Biochemist: The target is a DUF86 domain-containing protein, with this sequence: MNAKRDDLSRLQEIHDIILQTKRQLRALEFTRSRFCDPDNDEDDLIAEGIMNRVLRVTEEVGRLSDEVSQRYGFEKHAVLGVRNRLAHAYGDVDREIIWAVIEHDFDELLASCALYCEDNGLDLE

The starting binder is this nanobody: QLQLVESGGGLVQAGGSMRLSCAASRNVDISFLGWHRQAPGKQRELVAKIGFLGTSYADSVKGRFTISRDNTKNTVYLQMNSLKVEDTAVYYCAAAGSGDIRLYWGQGTQVTVSS

Structure prediction before any mutation:
Amino acid sequence: MNAKRDDLSRLQEIHDIILQTKRQLRALEFTRSRFCDPDNDEDDLIAEGIMNRVLRVTEEVGRLSDEVSQRYGFEKHAVLGVRNRLAHAYGDVDREIIWAVIEHDFDELLASCALYCEDNGLDLE
Amino acid sequence: QLQLVESGGGLVQAGGSMRLSCAASRNVDISFLGWHRQAPGKQRELVAKIGFLGTSYADSVKGRFTISRDNTKNTVYLQMNSLKVEDTAVYYCAAAGSGDIRLYWGQGTQVTVSS
Repeated sequence: MNAKRDDLSRLQEIHDIILQTKRQLRALEFTRSRFCDPDNDEDDLIAEGIMNRVLRVTEEVGRLSDEVSQRYGFEKHAVLGVRNRLAHAYGDVDREIIWAVIEHDFDELLASCALYCEDNGLDLE
Repeated sequence: QLQLVESGGGLVQAGGSMRLSCAASRNVDISFLGWHRQAPGKQRELVAKIGFLGTSYADSVKGRFTISRDNTKNTVYLQMNSLKVEDTAVYYCAAAGSGDIRLYWGQGTQVTVSS
């Protein structure tokens, strides 16, 4: 058993955040335009919540071991670039880039999690 | 229902080149997990992956292999140059559907590099 928070715990968190976010976006019918250019306070607050989900995912990916990242294709260094954009307080956040992460990378991350689970005989639910 | 069809494997001399192709049977949004290989008695390993954030390669193939993707054909390619005997393996492509974590694997194509 690993003494540190192990890769499995991080993969579980990545998986759960992505699935929860996708479920909520679908339920709310929250579109790209509502995310990138909200026209009311509720959508603006929801959009900030979604950006925090992406931040949490990128943080967990960045903490995966190099072995798991390379073996399962988590692209740890590229993901840290996205995380750093989200963490900076002094420039405009490019919401189009964040939305592209949600539309494209979330599915790729889920697939990488599934590959890890298949190799290790696990199920993340 | 989604099928992945690999092609391009076979026998090649060390130092030679070979190109593998993997086509998805449906023209739907899919996430290619790239190319993997499994040599006898070894664990399957990721060889190359192409995604939105860029490409990645196993250290053992960097500079020799190139992955590419044609989204209009739902096809990924693996160009393998300067092949070595240790590249001998069954090569698989893998993918998952959009919003679905079910994994799909191709049948595998044998690549044999002779000295």

Structural biologist: All structures and binding changes here are computed predictions, not laboratory measurements.

Biochemist: What does G51->D, in the binder's CDR2, do?

Structural biologist: It is predicted to impair binding severely. The glycine only grazes target E108, and the aspartate mutant cannot be placed reliably on the target. My inference is that a larger, acidic side chain is unwelcome so near a glutamate. The starting design remains the baseline.

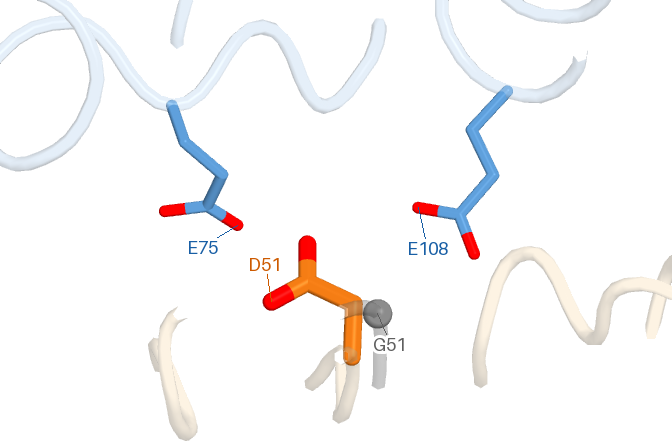
G51->D near target E75 and E108, with the old side chain in gray, the new one in orange and target residues in blue. Dashes in these pictures mark polar contacts in a single prediction; the text counts only contacts that most of the models share.

Biochemist: How about L103->N, in CDR3?

Structural biologist: That is a large predicted loss. The leucine rests against target A114, L115 and E118, along a helix, whereas the mutant finds no convincing position. Asparagine is similar in size but polar, so it probably makes a poor cover for that largely nonpolar patch. Leucine stays.

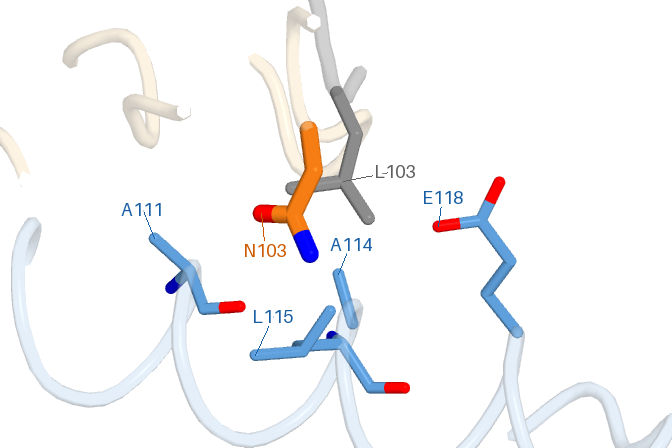
L103->N, laid onto the earlier design's pose, with target A111, A114, L115 and E118.

Biochemist: And F32->Y, which adds a hydroxyl in CDR1?

Structural biologist: Predicted binding is about unchanged. Phenylalanine has no consistent partner, while tyrosine reaches target A111. However, binder L33 loses its contact with A111, and binder S31 comes away from target E108. It looks like an even trade, and the change is not kept.

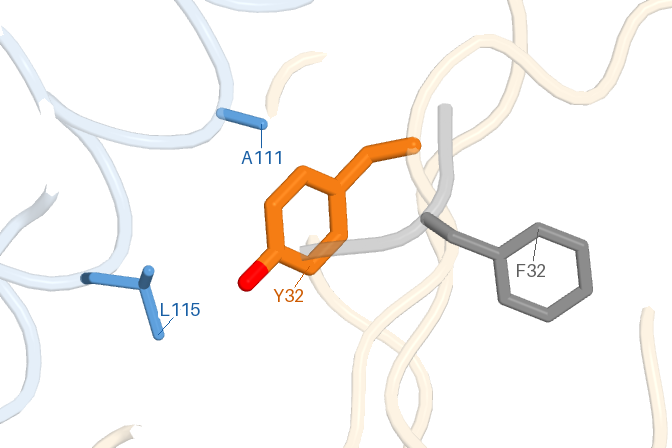
F32->Y beside target A111 and L115.

Biochemist: What happens with L33->I in CDR1, S56->D and Y57->R in CDR2, and I101->V in CDR3 together?

Structural biologist: Predicted affinity is far lower, and no dependable complex emerges. In the baseline, L33 lies against target A111, S56 skims target E75, Y57 has no regular contact, and I101 brushes target H15, L110 and A114. An aspartate near E75 could be repelled, but no single change can be blamed. All are dropped.

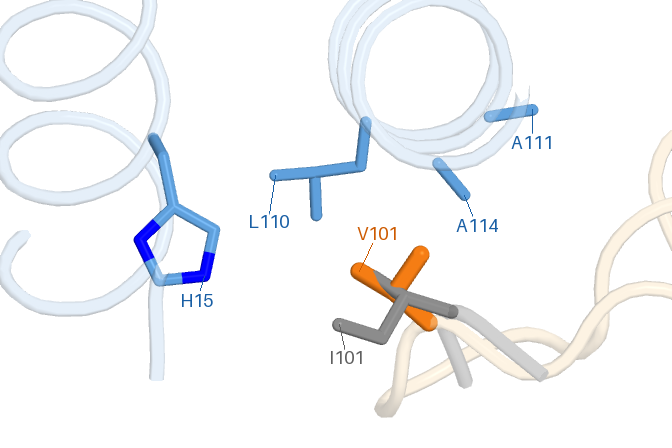
I101->V with target H15, L110, A111 and A114.

Biochemist: What does the CDR3 change S98->P do?

Structural biologist: It leaves predicted binding much the same. Serine hydrogen-bonds to target D107, while proline, lacking the hydroxyl, only just reaches that residue. Either the bond contributes little or a stiffer loop compensates for it. The baseline stands.

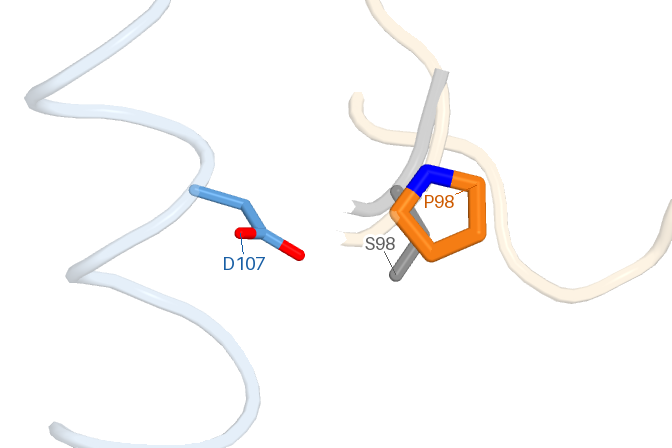
S98->P next to target D107.

Biochemist: Suppose K49->R and G54->Y in CDR2 come with G99->N and L103->F in CDR3.

Structural biologist: That mutant is expected to hurt binding badly, and it has no trustworthy placement. Baseline K49 hydrogen-bonds to the backbone of target G73 and forms a salt bridge with target E108. G54 grazes target E75, the G99 backbone bonds to target D107, and L103 covers the patch around target L115. Every replacement is bulkier, so crowding is plausible, though its source is unclear. None is kept.

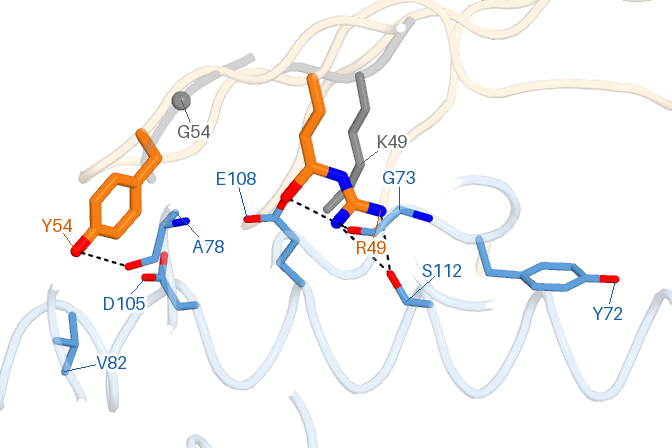
K49->R and G54->Y among target residues including Y72, G73, D105 and E108.

Biochemist: What about G51->A in CDR2?

Structural biologist: Predicted affinity hardly moves. Alanine lightly touches target D105 as well as E108. Binder K49 exchanges its salt bridge to E108 for a hydrogen bond to target S112, and the backbone of binder L53 gains one to D105. A methyl group seems to fit where aspartate does not, but glycine is retained.

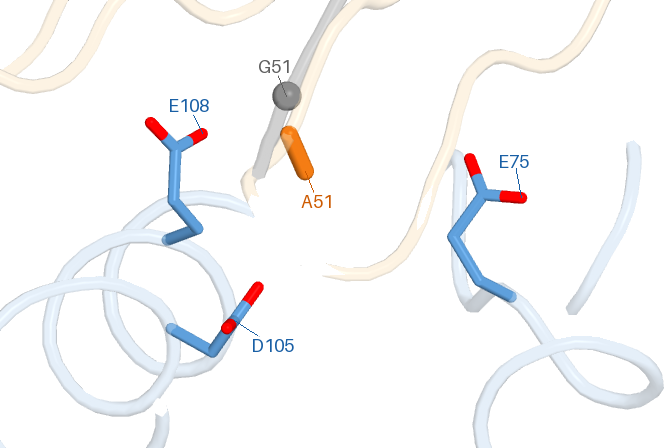
G51->A with target E75, D105 and E108.

Biochemist: How do F52->A and L53->R in CDR2 fare alongside S98->P?

Structural biologist: They are predicted to improve binding. F52 contacts target A100, H104 and D105; alanine keeps H104 and adds a backbone hydrogen bond to target E108. L53 lies against target A78, V79 and D105; arginine keeps A78 and forms a salt bridge with D105. Proline again gives up the bond to target D107. Since S98->P alone is neutral, the CDR2 pair probably matters, perhaps by matching this acidic surface better, but their shares are unknown. All three enter the baseline.

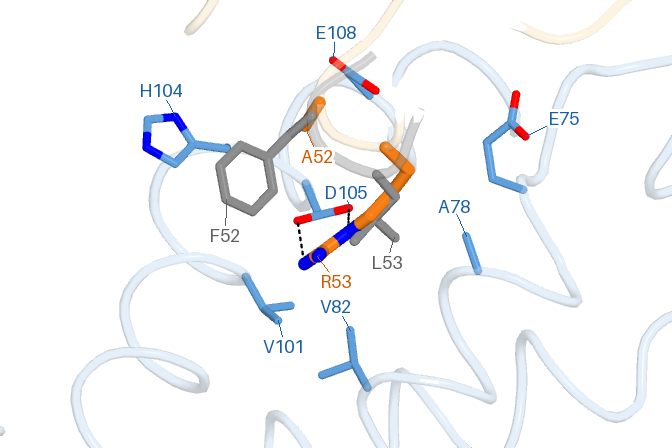
L53->R and F52->A near target A78, H104, D105 and E108.

Biochemist: From that baseline, what about L33->I, A52->L and I101->L, one in each loop?

Structural biologist: Predicted binding is reduced. Binder residue 33 still meets target A111, and residue 52 keeps both its contact with target H104 and its backbone bond to E108. Residue 101 holds target L110 and adds A114. These contacts don't explain the loss, and the mutant is set aside.

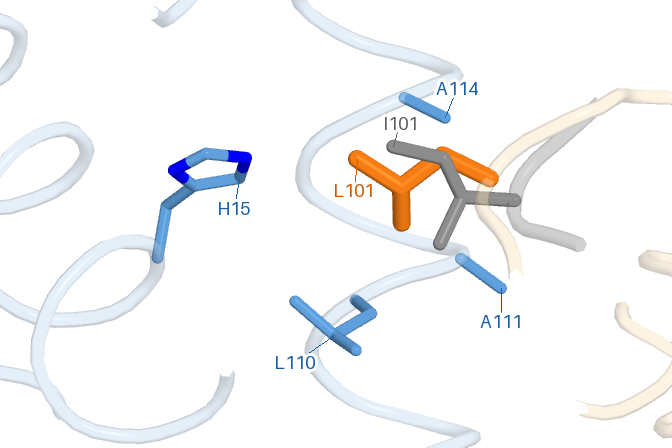
I101->L facing target H15, L110, A111 and A114.

Biochemist: And D100->S, in CDR3?

Structural biologist: There is no appreciable predicted gain or loss. Neither aspartate nor serine engages the target consistently, which may be why removing the charge matters so little. The binder keeps D100.

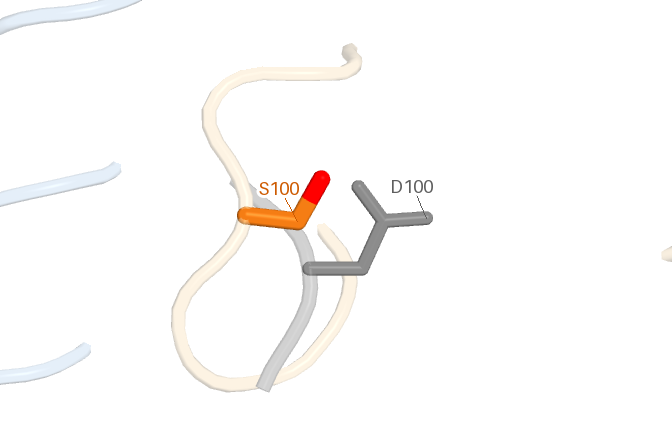
D100->S, with no target residue close enough to be drawn.

Biochemist: What comes of L33->M in CDR1, A52->S and G54->S in CDR2, and A96->F in CDR3?

Structural biologist: A large predicted loss, with no credible bound arrangement. In the baseline, L33 sits on target A111 and A96 just reaches it, A52 engages target H104 and E108, and G54 has no stable partner. Larger side chains at 33 and 96 might compete for room over A111, but without a reliable structure that is a guess. The baseline holds.

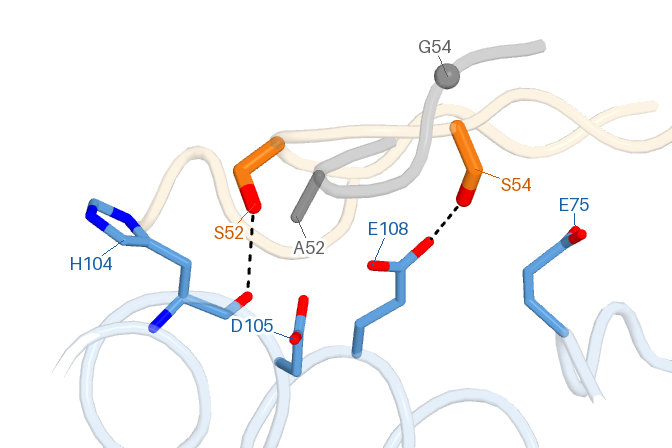
A52->S and G54->S with target E75, H104, D105 and E108.

Biochemist: Take S31->A and L33->M in CDR1, plus G99->D in CDR3.

Structural biologist: Together they are predicted to impair binding. Binder residue 31 shifts from target E108 to D107, and methionine loses leucine's hold on target A111. G99 has no lasting contact in this baseline; aspartate forms salt bridges with target K22 and R26 but also lies near the negative D107. Binder L46 and R53 lose contact with target R71 and A78, respectively. Repulsion and lost packing may outweigh the new bridges, and nothing is carried forward.

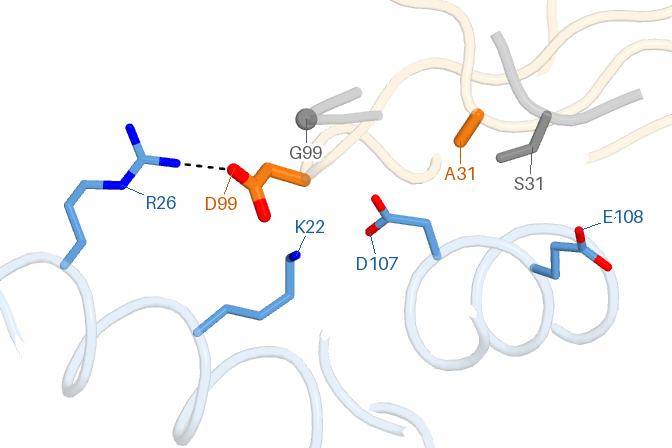
G99->D and S31->A near target K22, R26, D107 and E108.

Biochemist: What does I101->Y do in CDR3?

Structural biologist: Predicted affinity is higher. Isoleucine leans on target L110, whereas tyrosine spreads across target D107, L110 and A111 and hydrogen-bonds to D107. Binder A96 also settles against A111. The broad ring probably covers this helix face more fully, with its hydroxyl suited to the acidic edge. This mutant becomes the baseline.

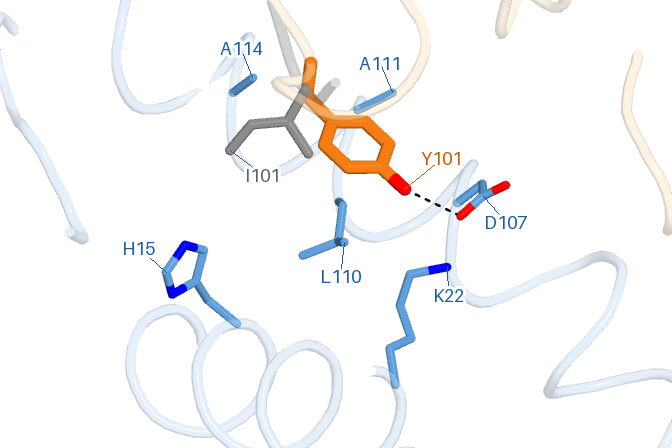
I101->Y among target residues including D107, L110, A111 and A114.

Biochemist: How about L33->M in CDR1 with A96->Y and R102->T in CDR3?

Structural biologist: That combination is expected to hurt. Y96 extends from target A111 to D107 and L110, methionine loses A111, and residue 102 has no persistent contact either way. Binder F32, H36 and Y101 pick up target A111, L115 and L19, respectively. Meanwhile, binder L46 leaves target R71, and hydrogen bonds from binder S56 to target E75 and from Y101 to D107 disappear. Every mutant containing M33 fares poorly, though that change is never isolated. The baseline is retained.

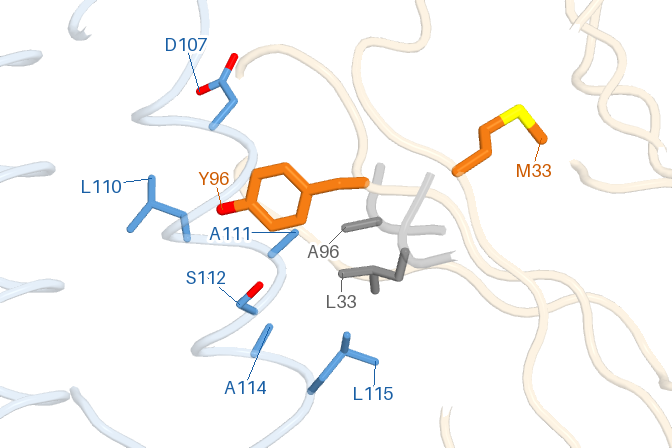
A96->Y and L33->M with target D107, L110, A111 and L115.

Biochemist: And S31->K in CDR1, with G51->R and A52->H in CDR2?

Structural biologist: Predicted binding is sharply reduced. Lysine rests on target D107, which serine only brushes. Where glycine grazes target E108, arginine contacts target E75 and forms salt bridges with D105 and E108. Histidine preserves alanine's contacts, and binder K49 gains a hydrogen bond to target S112. The contacts look favorable and don't account for the result, although added bulk might strain CDR2. These changes are discarded.

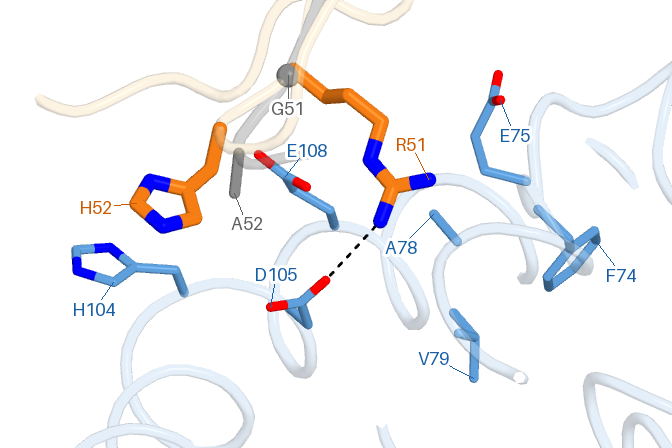
G51->R and A52->H near target E75, H104, D105 and E108.

Biochemist: What does A96->Y do by itself?

Structural biologist: Predicted binding is essentially unchanged. Alanine meets only target A111, while tyrosine also covers L110 and A114. Binder F32 gains target A111 and L115, and framework H36 gains L115. Against that, binder L33 loses A111, L46 loses target R71, and Y101 loses its bond to target D107. The interface seems to rearrange without net benefit, so the baseline keeps alanine.

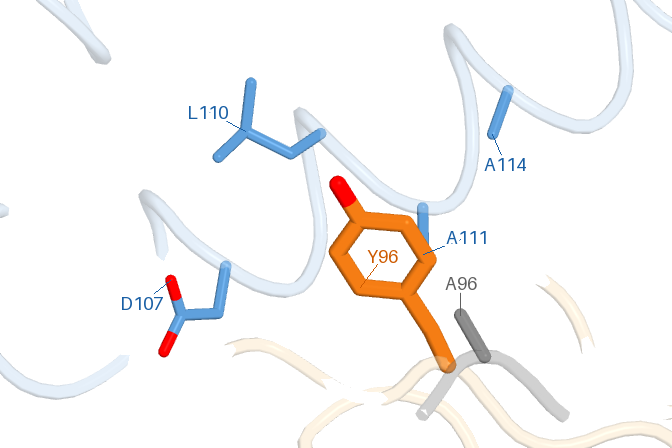
A96->Y beside target D107, L110, A111 and A114.

Biochemist: What about F32->Y in CDR1, G54->S in CDR2, and A96->Y and G97->N in CDR3?

Structural biologist: That is a predicted gain, and all four are kept. Unlike the baseline's F32, Y32 lies against target A111 and L115, while Y96 again spans target L110, A111 and A114. Neither glycine has a regular partner; S54 now skims target E108, and N97 stays uninvolved. Binder S31 and H36 gain contacts with target D107 and L115, and binder R44 gains a salt bridge to target E118. The contacts lost with A96->Y alone are lost here too. Each tyrosine is neutral alone, F32->Y on the starting design, so the gain may reflect cooperation or loop shaping by the glycine replacements.

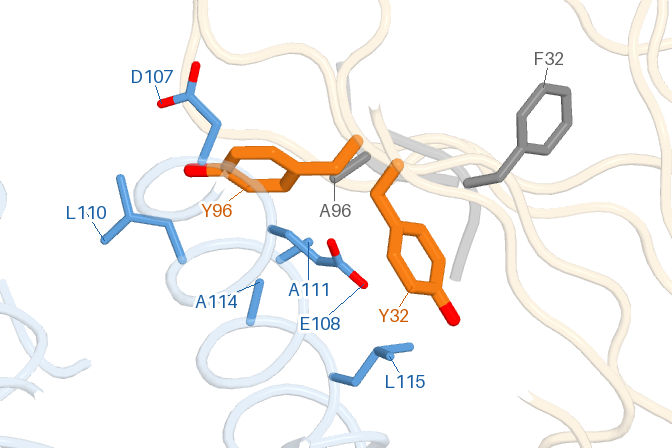
A96->Y and F32->Y with target L110, A111, A114 and L115.

Biochemist: Which design comes out best overall?

Structural biologist: That last mutant, with a confidently modelled interface and predicted binding far better than the start. Its sequence is: QLQLVESGGGLVQAGGSMRLSCAASRNVDISYLGWHRQAPGKQRELVAKIGARSTSYADSVKGRFTISRDNTKNTVYLQMNSLKVEDTAVYYCAAYNPGDYRLYWGQGTQVTVSS

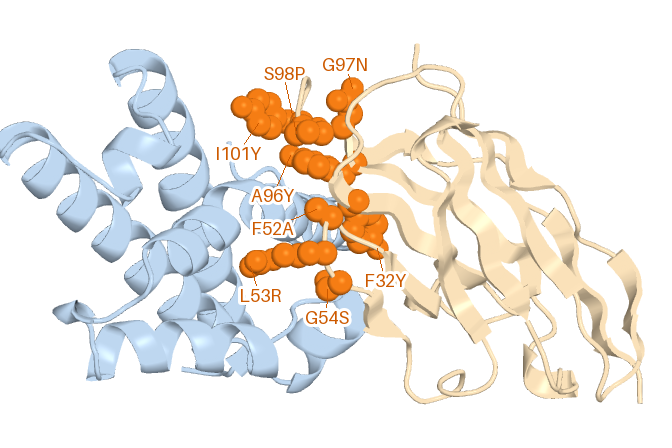
The whole final complex, with the target in pale blue, the binder in pale orange and side chains that differ from the start as orange spheres.

Biochemist: So what does this target want from a binder?

Structural biologist: The predictions favor aromatic and nonpolar cover over target L110, A111, A114 and L115, supplied by binder Y32, Y96, Y101 and L103, with framework H36 and W105. Tyrosine at 101 has the clearest support, since it is predicted to help on its own.

Around that patch, they favor well-placed positive charges: binder K49 against target E75 and E108, R53 against target D105, and R44 against target E118 and D119. Hydrogen bonds from binder Q43 to target R71 and from binder S56 to target E75 complete the rim. Small residues appear to suit binder positions 51 and 52.

They disfavor aspartate at binder position 51 and polar asparagine at 103. Methionine at 33, aspartate at 99 and added bulk at 51 and 52 are also suspect, though seen only in combinations. Extra salt bridges or a broader footprint do not guarantee a predicted gain, so each new contact has to be weighed against what the rest of the interface gives up.